A protein surface that mixes charged side chains with exposed oily ones poses an awkward problem: a binder must cover the nonpolar patches without leaving nearby charges cut off from both water and partners. The target here, a LuxR family transcriptional regulator from the Rhizobium/Agrobacterium group, presents such a surface.

Target sequence: MRHINEFLFICSEADTREELLTGFGRLLEQYNFKFFIFFKRSQDDVDDLGTPLGEKLPEGWRDYYYSRKYPLIDPTRKMLASSHRPFRWQNSVGPFKPTAYRKRIARLFQDSARYGMTDGYVFPIHGRGGLLGSVWIAGEPGDMAPSELALFDAAARATFWRLLELSQDDAAPLDMPLPPEIRLTQREMDILILLSKGMTSPEMGKELSISSHTVDWYINGIQRKLHARNRQHAIALAFRYGLIS

The starting design is a minibinder of 68 residues in three helices: MSVAEQIEDLIEQILDSDDYDEQMRLLLEAIDIGKRYAAAGGTDPEVEELMEELREIDDFLDAQERRR

Predicted starting complex, target first:
């Protein structure tokens, strides 16, 4: 409790990223957290948490994590997308339906524990335009009281904003009024172009050497990404958003 | 194997591969199996969840390929 209040003062007075991250690390050590990472969300990568603003990770963990394709299956990433409140890693597992990822999720948590991360928390950072970034902490802590979690949320949030102030990045999260992020895969773009030319699903299937059922699956995916009510609406929105011309 | 098991097996092969062309071939096969199942009247909720995972995989593979 008192350590967090002392950190908040240090946070406001820090002149460098190094001072700030060192202070945050010392706060974490008081509670047996050893590791952390601050992410600023990126517009250009739907499968990535964005750009690291500052971090302390176990040696070799980043490369191992990506080599195992863990970003795809990590349940904490999925929970982050829909959560406005801090959450414990283990709470991200319980709500899942049957999945092909079950064994890989178990291995992810086993591997995390082998790297000294038996437990962790995620702190989503939201602004007026939605999720701006996140703060991840990990180590071998005991259980946290709800009041301790709330103070850690305040500390993580203050540190996130201070890192942005000290950053040389040109854009602040609140000053990035971007249109909805729409990322179509290459095959979705190929289908969208053919759809805009008036081709039917069987015709597109023949052109692309895939079944008309598979074409329909991609068209449904395009409609979902564009928030379209039907194919005609998807084409209209695609022109409106500049995805086709 | 059940349709769900067939799709799960294909997902495991996709995740074990590092060859984008192989991954896409396996992905398209899995999509087609699930769509044909639905067209034949299949309603297994497990297959529906796997079809959502195939959408996640498609996005992931596309993003990974763009970074190369």
């Amino acid at each position: 409790m008192r350590h967090i209040n002392e950190f908040l003062f240090i946070c406001s007075e820090a002149d460098t990223r190094e001072e700030l991250l060192t202070g945050f690390g010392r706060l974490l050590e008081q509670y047996n957290f050893k590791f952390f990472i601050f992410f600023k969300r990126s517009q250009d990568d739907v499968d990535d948490l964005g750009t690291p603003l500052g971090e302390k990770l176990p040696e070799g963990w980043r490369d191992y994590y990506y080599s195992r394709k863990y970003p795809l299956i990590d349940p904490t990433r999925k929970m982050l997308a829909s959560s406005h409140r801090p959450f414990r890693w283990q709470n991200s597992v319980g709500p899942f339906k049957p999945t092909a990822y079950r064994k890989r999720i178990a291995r992810l948590f086993q591997d995390s524990a082998r790297y000294g991360m038996t437990d962790g928390y995620v702190f989503p950072i939201h602004g007026r335009g939605g999720l701006l970034g996140s703060v991840w902490i990990a180590g071998e802590p005991g259980d946290m009281a709800p009041s301790e979690l709330a103070l850690f949320d305040a500390a993580a949030r203050a540190t996130f904003w201070r890192l942005l102030e000290l950053s040389q990045d040109d854009a602040a999260p609140l000053d990035m009024p971007l249109p909805p992020e729409i990322r179509l895969t290459q095959r979705e773009m190929d289908i969208l172009i053919l759809l805009s030319k008036g081709m039917t699903s069987p015709e597109m299937g023949k052109e692309l050497s895939i079944s008309s059922h598979t074409v329909d699956w991609y068209i449904n995916g395009i409609q979902r990404k564009l928030h379209a009510r039907n194919r005609q609406h998807a084409i209209a929105l695609a022109f409106r958003y500049g995805l086709i011309s | 194997m059940s349709v769900a098991e067939q799709i799960e097996d294909l997902i495991e092969q996709i995740l074990d591969s590092d060859d984008y062309d192989e991954q896409m071939r396996l992905l398209l096969e899995a999509i087609d199996i699930g769509k044909r199942y639905a067209a034949a009247g299949g309603t297994d909720p497990e297959v529906e969840e796997l079809m959502e995972e195939l959408r996640e995989i498609d996005d992931f593979l596309d993003a990974q390929e763009r970074r190369r």

All structures and outcomes here are computed rather than measured, with each change in binding reflecting how a structure prediction model rates that mutant's interface. Each mutant is made from, and compared with, the best design so far, called the parent. Mutated residues always belong to the binder, and the partners they touch belong to the target.

## Positions 55 and 66

What happens with tyrosine in place of Arg55 and glutamine in place of Arg66? In helix 3, Arg55 lies against the target's Trp217 and Arg224 and hydrogen-bonds to Asn220 and the Trp217 backbone, while Arg66 bonds to the Leu184 backbone.

The pair is predicted to destabilize the complex greatly. The mutant cannot be placed reliably on the target, so no contacts explain the result.

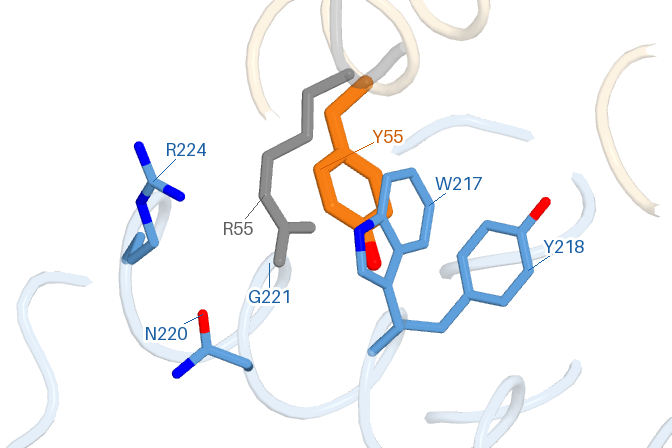
Tyrosine (orange) in place of Arg55 (gray), laid onto the parent's pose near the target's Trp217, Asn220 and Arg224 (blue). Here and below, any dashes link polar atoms that lie close in one sampled model; the text goes by what most predictions agree on, which may be fewer bonds.

## Positions 8 and 35

How does the binder fare with phenylalanine in place of Glu8 and methionine in place of Lys35? Glu8, in helix 1, grazes the target's Ala100; Lys35, in helix 2, rests on His213 and Trp217.

This mutant is predicted to stabilize the complex greatly and becomes the parent. Phe8 covers Ala100 and Tyr101, and Met35 keeps both old partners while adding Asp216. The binder's Leu15 also shifts from Tyr101 toward Lys69 and Leu72. Nonpolar side chains probably suit these aromatic patches, though either mutation could supply the gain.

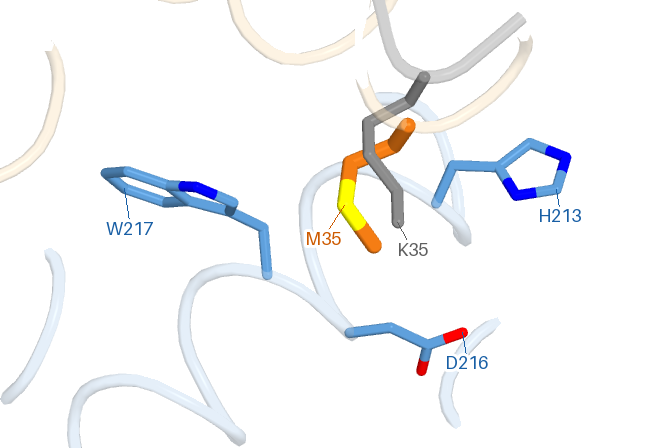
Methionine in place of Lys35, with the target's His213, Asp216 and Trp217.

## Positions 15 and 56

Leu15, in helix 1, nestles among the target's Lys69, Leu72 and Arg104, and Glu56, in helix 3, forms a salt bridge with Lys78. What follows from glycine in place of Leu15 and aspartate in place of Glu56?

Together they are predicted to be very harmful. Both new residues hardly reach their partners, suggesting a cost in packing and charge pairing. Glycine may also loosen the helix.

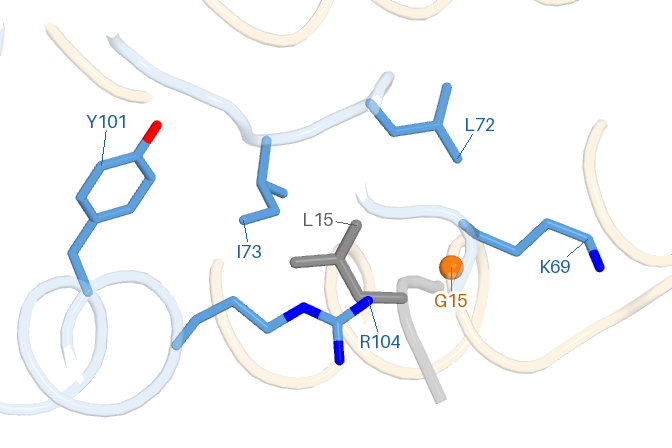
Glycine in place of Leu15, with the target's Lys69, Leu72 and Arg104.

## Positions 54 and 55

What about valine in place of both Leu54 and Arg55, in helix 3? Leu54 skims the target's Trp217, whereas Arg55 lies along Trp217 and Arg224 and bonds to the tryptophan's backbone.

Severe destabilization is predicted. Both valines touch Trp217, but the hydrogen bond disappears, as does the salt bridge from the binder's Glu52 to Arg224. Valine's short reach and poor fit to helices may both contribute.

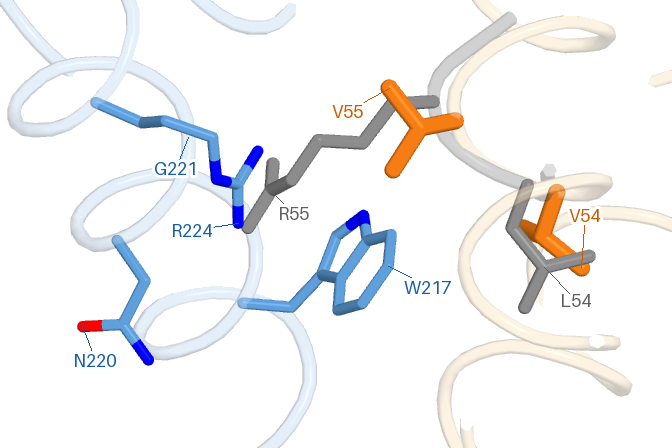
Valines in place of Leu54 and Arg55, with the target's Trp217 and Arg224.

## Positions 15 and 57

Does branching matter, with isoleucine in place of Leu15 and leucine in place of Ile57? Both original residues touch the target's Leu72, and Leu15 also meets Lys69 and Arg104.

The exchange is predicted to be highly harmful. Leu57 still reaches Leu72, but Ile15 stops packing against Leu72 and Lys69. Since composition is unchanged, side-chain shape is the likely cause.

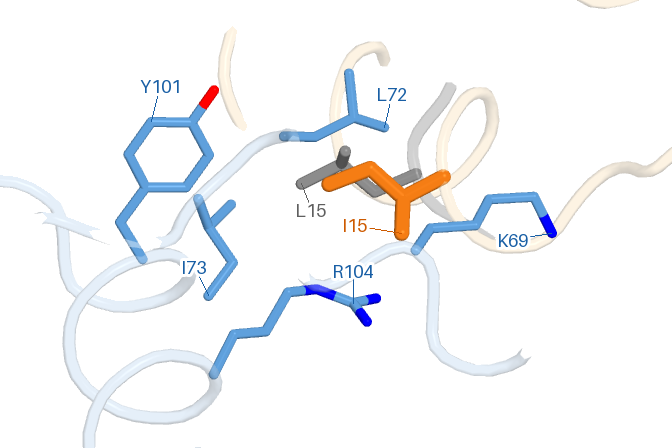
Isoleucine in place of Leu15, with the target's Lys69, Leu72 and Arg104.

## Positions 32 and 54

Asp32, in helix 2, hydrogen-bonds to the target's Ser211, and Leu54 sits at the edge of Trp217. What do tyrosine in place of Asp32 and glutamate in place of Leu54 do?

They are predicted to destabilize the complex sharply. Tyr32 leans on Ser211 and His213 without the hydrogen bond, and Glu54 hardly engages Trp217. The missing bond or a charge beside that ring could be responsible.

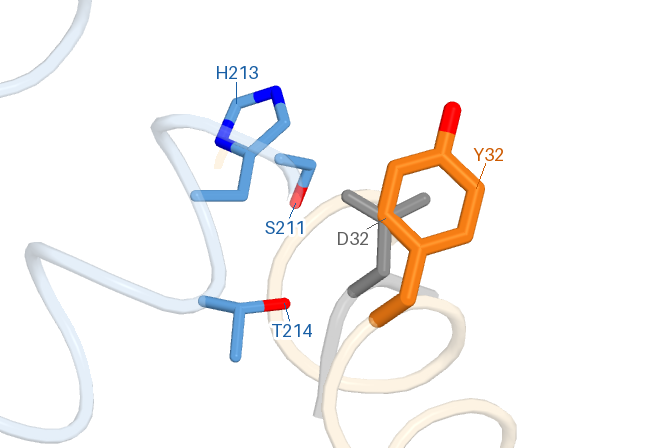
Tyrosine in place of Asp32, with the target's Ser211, His213 and Thr214.

## Positions 15 and 58

What comes of phenylalanine in place of Leu15 and methionine in place of Asp58? Besides its packing, Leu15 makes a backbone hydrogen bond to the target's Lys69. Asp58, in helix 3, touches Tyr218 near the similarly charged Glu188.

The combination is predicted to be very harmful. Met58 removes the repulsion and spreads over Thr185, Glu188, Trp217 and Tyr218, while Phe15 gains Ile73 and Tyr101 but leaves Lys69. That loss may matter, though the contacts offer no clear explanation.

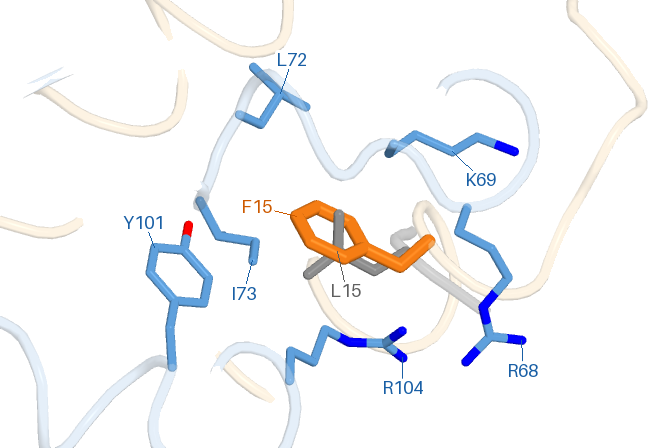
Phenylalanine in place of Leu15, with the target's Lys69, Leu72, Ile73 and Tyr101.

## Positions 23 and 36

In helix 2, Gln23 brushes the target's Lys69 and Arg36 rests against His213. How do lysine in place of Gln23 and leucine in place of Arg36 compare?

This mutant is predicted to destabilize the complex strongly. Contacts at both positions look much the same, although the binder's Phe60 loses Lys69. An added positive charge near that lysine is one plausible cause.

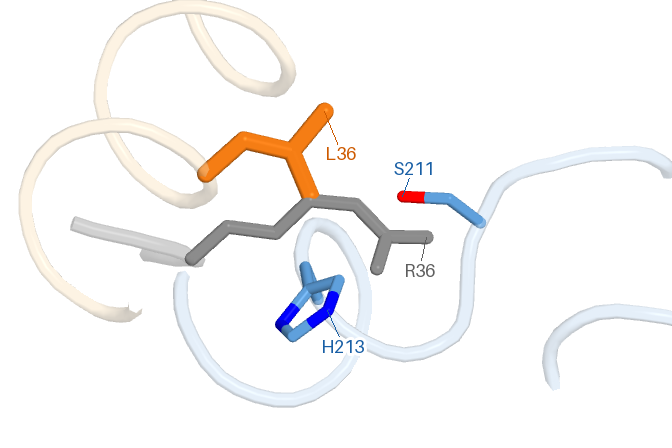
Leucine in place of Arg36, with the target's Ser211 and His213.

## Positions 55 and 58

What if tyrosine in place of Arg55 comes with asparagine in place of Asp58? Arg55 spans the target's Trp217 and Arg224, and Asp58 touches Tyr218.

The pair is predicted to be harmless but no better, so the parent stays. Tyr55 keeps both partners and the bond to the Trp217 backbone, adding Gly221; Asn58 moves to Trp217. Tyrosine can thus be tolerated here, so the first mutant's loss may reflect Gln66 or that particular combination.

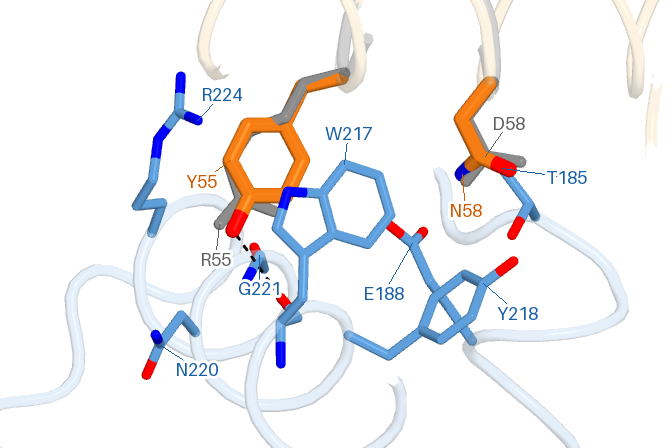
Tyrosine in place of Arg55 and asparagine in place of Asp58, with the target's Glu188, Trp217 and Arg224.

## Positions 23 and 28

What is the effect of glutamate in place of Gln23 and aspartate in place of Leu28, both in helix 2? Gln23 only just reaches the target's Lys69, while Leu28 lies against Ile210 and Tyr218.

The mutations are predicted to be helpful, and both pass into the new parent. Glu23 forms a salt bridge with Lys69, which the binder's Asp18 gives up. Asp28 stays against Ile210, pairs with Arg187 and hydrogen-bonds to Tyr218 and Thr214. Matching these positive charges probably helps, though neither mutation is tested alone.

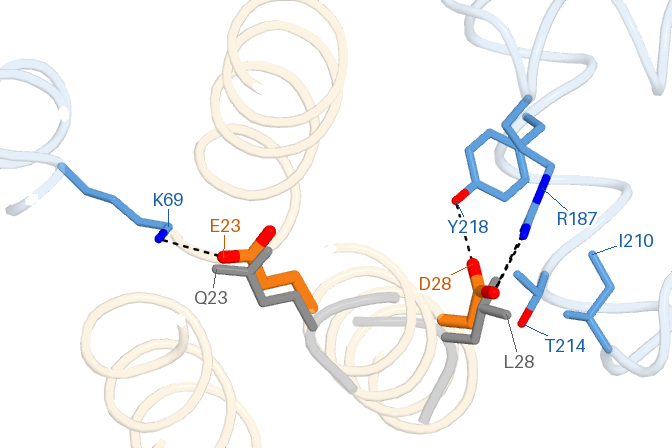
Glutamate in place of Gln23 and aspartate in place of Leu28, with the target's Lys69, Arg187 and Tyr218.

## Positions 16 and 62

Asp16, in helix 1, pairs with the target's Arg104; Asp62, in helix 3, touches Thr185 and bonds to the Gln186 backbone. What happens with tyrosine in place of Asp16 and histidine in place of Asp62?

The prediction is a greatly destabilized complex. Tyr16 turns to Arg107, and His62 meets Thr185 and Arg187 without the backbone bond. The new contacts apparently cannot replace those of the acids.

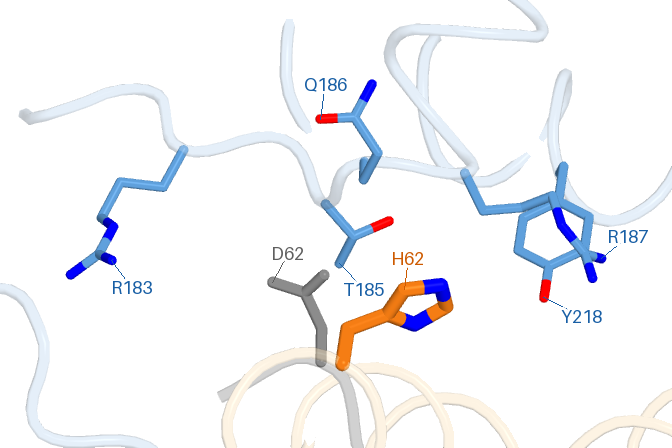
Histidine in place of Asp62, with the target's Thr185, Gln186 and Arg187.

## Positions 23 and 57

Do aspartate in place of Glu23 and leucine in place of Ile57 make a difference? Glu23 both lies along and pairs with the target's Lys69, while Ile57, in helix 3, contacts Leu72.

They are predicted to be harmful. Asp23 retains the salt bridge without the packing, and Leu57 scarcely meets Leu72. A looser fit at either spot could account for this.

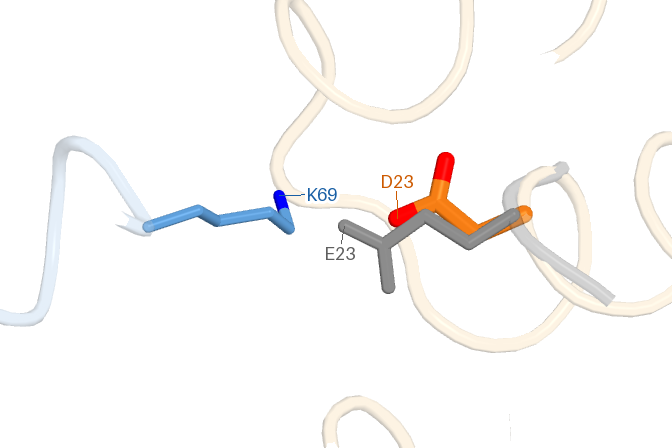
Aspartate in place of Glu23, with the target's Lys69.

## Positions 12 and 15

How does helix 1 respond to serine in place of Glu12 and glutamine in place of Leu15? Glu12 forms a salt bridge with the target's Arg104, and Leu15 now contacts Lys69, Leu72, Tyr101 and Arg104.

A large destabilization is predicted. Both new residues hydrogen-bond to Arg104, but the salt bridge is gone and Gln15 abandons Leu72 and Tyr101. Hydrogen bonds seem a poor trade for those interactions.

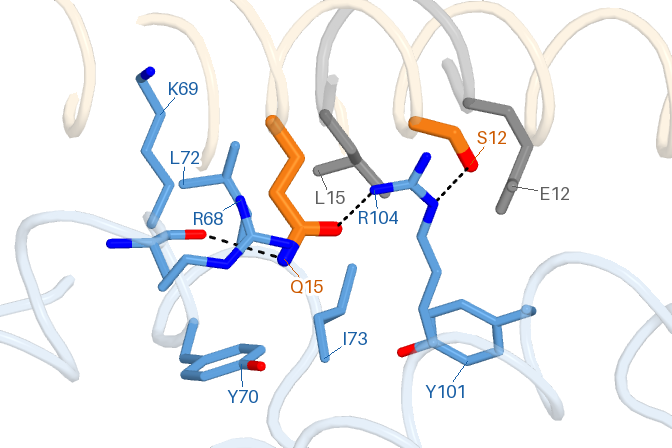
Serine in place of Glu12 and glutamine in place of Leu15, with the target's Leu72, Tyr101 and Arg104.

## Positions 62 and 68

Asp62 bonds to the target's Gln186 backbone, and the binder's terminal Arg68 sits near the positive Lys69. What results from asparagine in place of Asp62 and tyrosine in place of Arg68?

This mutant is predicted to destabilize the complex. Tyr68 finds the target's Pro52 and Arg62, while Asn62 keeps only Thr185. As with histidine at 62, the lost backbone bond is a suspect.

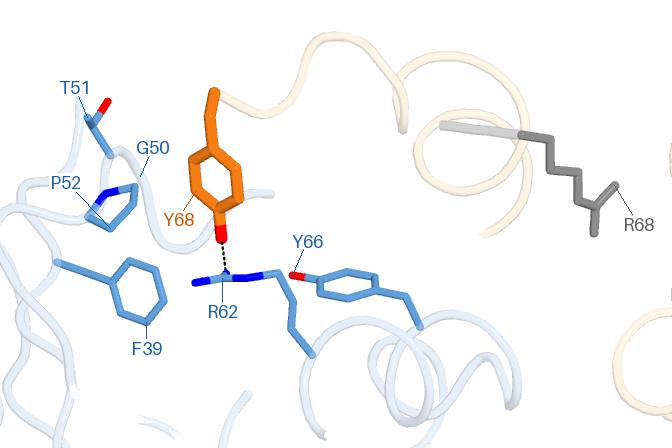
Tyrosine in place of the binder's Arg68, with the parent laid onto the new pose near the target's Pro52 and Arg62.

## Positions 8 and 52

What about leucine in place of Phe8 and isoleucine in place of Glu52? Phe8 covers the target's Ala100 and Tyr101, and Glu52, in helix 3, pairs with Arg224.

The changes are predicted to be harmless, without gain, and are not kept. Leu8 still touches Tyr101, while Ile52 has no lasting partner. This suggests that neither the ring nor this salt bridge is essential.

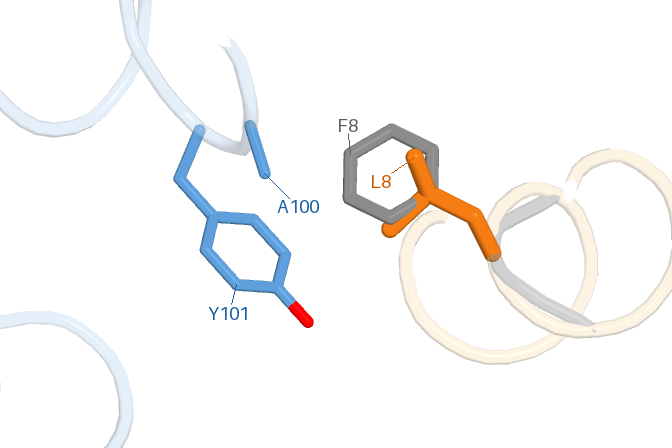
Leucine in place of Phe8, with the target's Ala100 and Tyr101.

## Positions 58 and 60

In helix 3, Asp58 hydrogen-bonds to the target's Thr185 near Glu188, and Phe60 covers Lys69, Pro71 and Leu72. How do glutamate in place of Asp58 and leucine in place of Phe60 fare?

The pair is predicted to be harmful. Glu58 gains Trp217 and Tyr218 but presses against Glu188, and Leu60 retains only Lys69. Repulsion or lost nonpolar cover may be to blame.

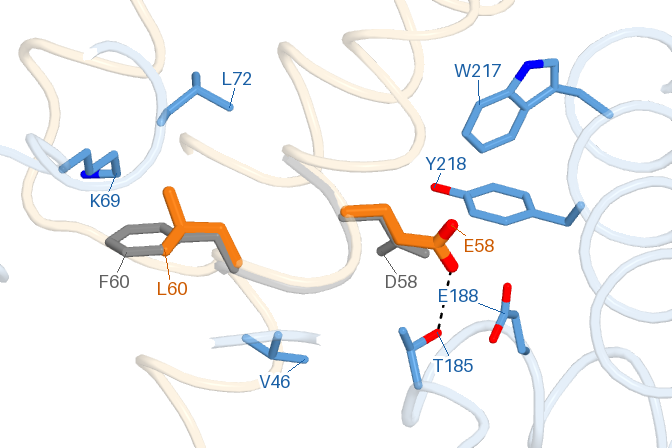
Glutamate in place of Asp58 and leucine in place of Phe60, with the target's Lys69, Leu72 and Glu188.

## Positions 15 and 67

What follows from lysine in place of Leu15 and glutamate in place of Arg67? Leu15 sits among the target's Lys69, Leu72, Tyr101 and Arg104; Arg67, ending helix 3, grazes Tyr66.

These mutations are predicted to destabilize the complex severely. Lys15 merely brushes the target's Arg68 and Lys69, and Glu67 finds no consistent partner. The positive surroundings probably repel the lysine.

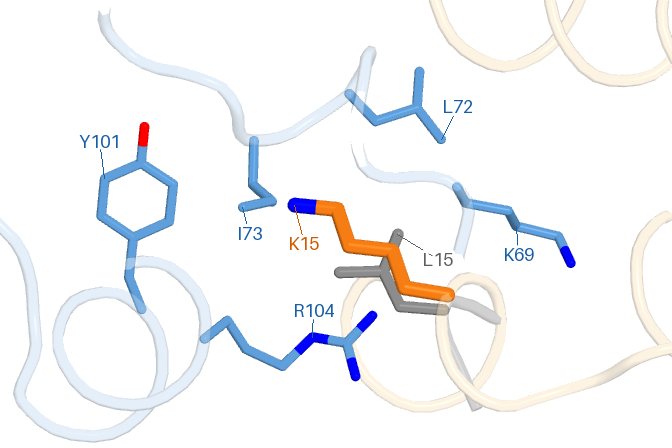
Lysine in place of Leu15, with the target's Lys69, Leu72 and Arg104.

## Positions 39 and 53

What do leucine in place of Ala39 and aspartate in place of Glu53 bring? Ala39, in helix 2, hardly reaches the target's His213, and Glu53, in helix 3, hydrogen-bonds to Tyr101.

Stability is predicted to be about unchanged, and the parent stays. Leu39 meets His213, and Asp53 keeps the bond while settling against Tyr101. The extra contact apparently adds little.

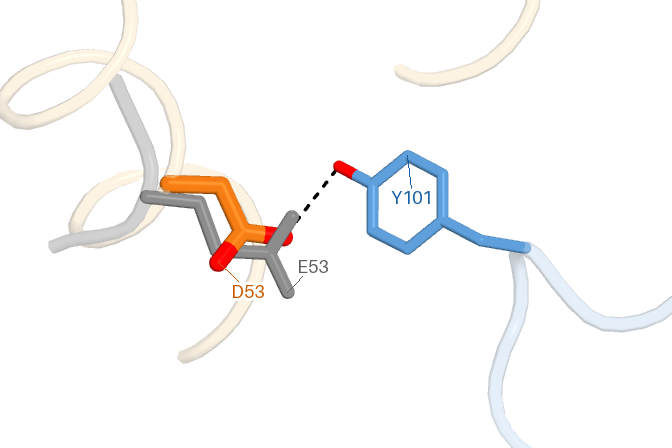
Aspartate in place of Glu53, with the target's Tyr101.

## What the predictions favor

The best design carries Phe8, Glu23, Asp28 and Met35, and its confidently modelled complex is predicted to be far more stable than the starting one: MSVAEQIFDLIEQILDSDDYDEEMRLLDEAIDIGMRYAAAGGTDPEVEELMEELREIDDFLDAQERRR

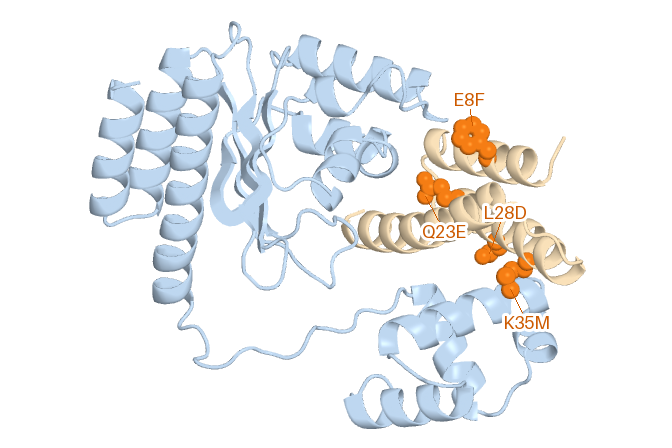
The final complex, with the target pale blue, the binder pale orange and side chains that differ from the start as orange spheres.

Because the mutations come in pairs, preferences at single positions remain inferences. The most consistent is for leucine at binder position 15, against the target's Leu72 and its neighbors. The predictions also favor nonpolar residues on the target's rings: phenylalanine or leucine at 8 against Tyr101, and methionine at 35 against His213 and Trp217. The binder's Ile57 and Phe60 complete the cover of Leu72, and position 55 appears to suit a long hydrogen-bond donor along Trp217, either arginine or, in one setting, tyrosine.

Around this packing, the predictions favor acids: at binder positions 12 and 16 for the target's Arg104, 23 for Lys69, 28 for Arg187, 32 for Ser211 and 62 for the Gln186 backbone. Binder positions 39, 52 and 53 appear more forgiving. The models disfavor reshaping Leu15, placing lysine near the target's Lys69, and trading salt bridges or hydrogen bonds at positions 16, 32 and 62 for bulk.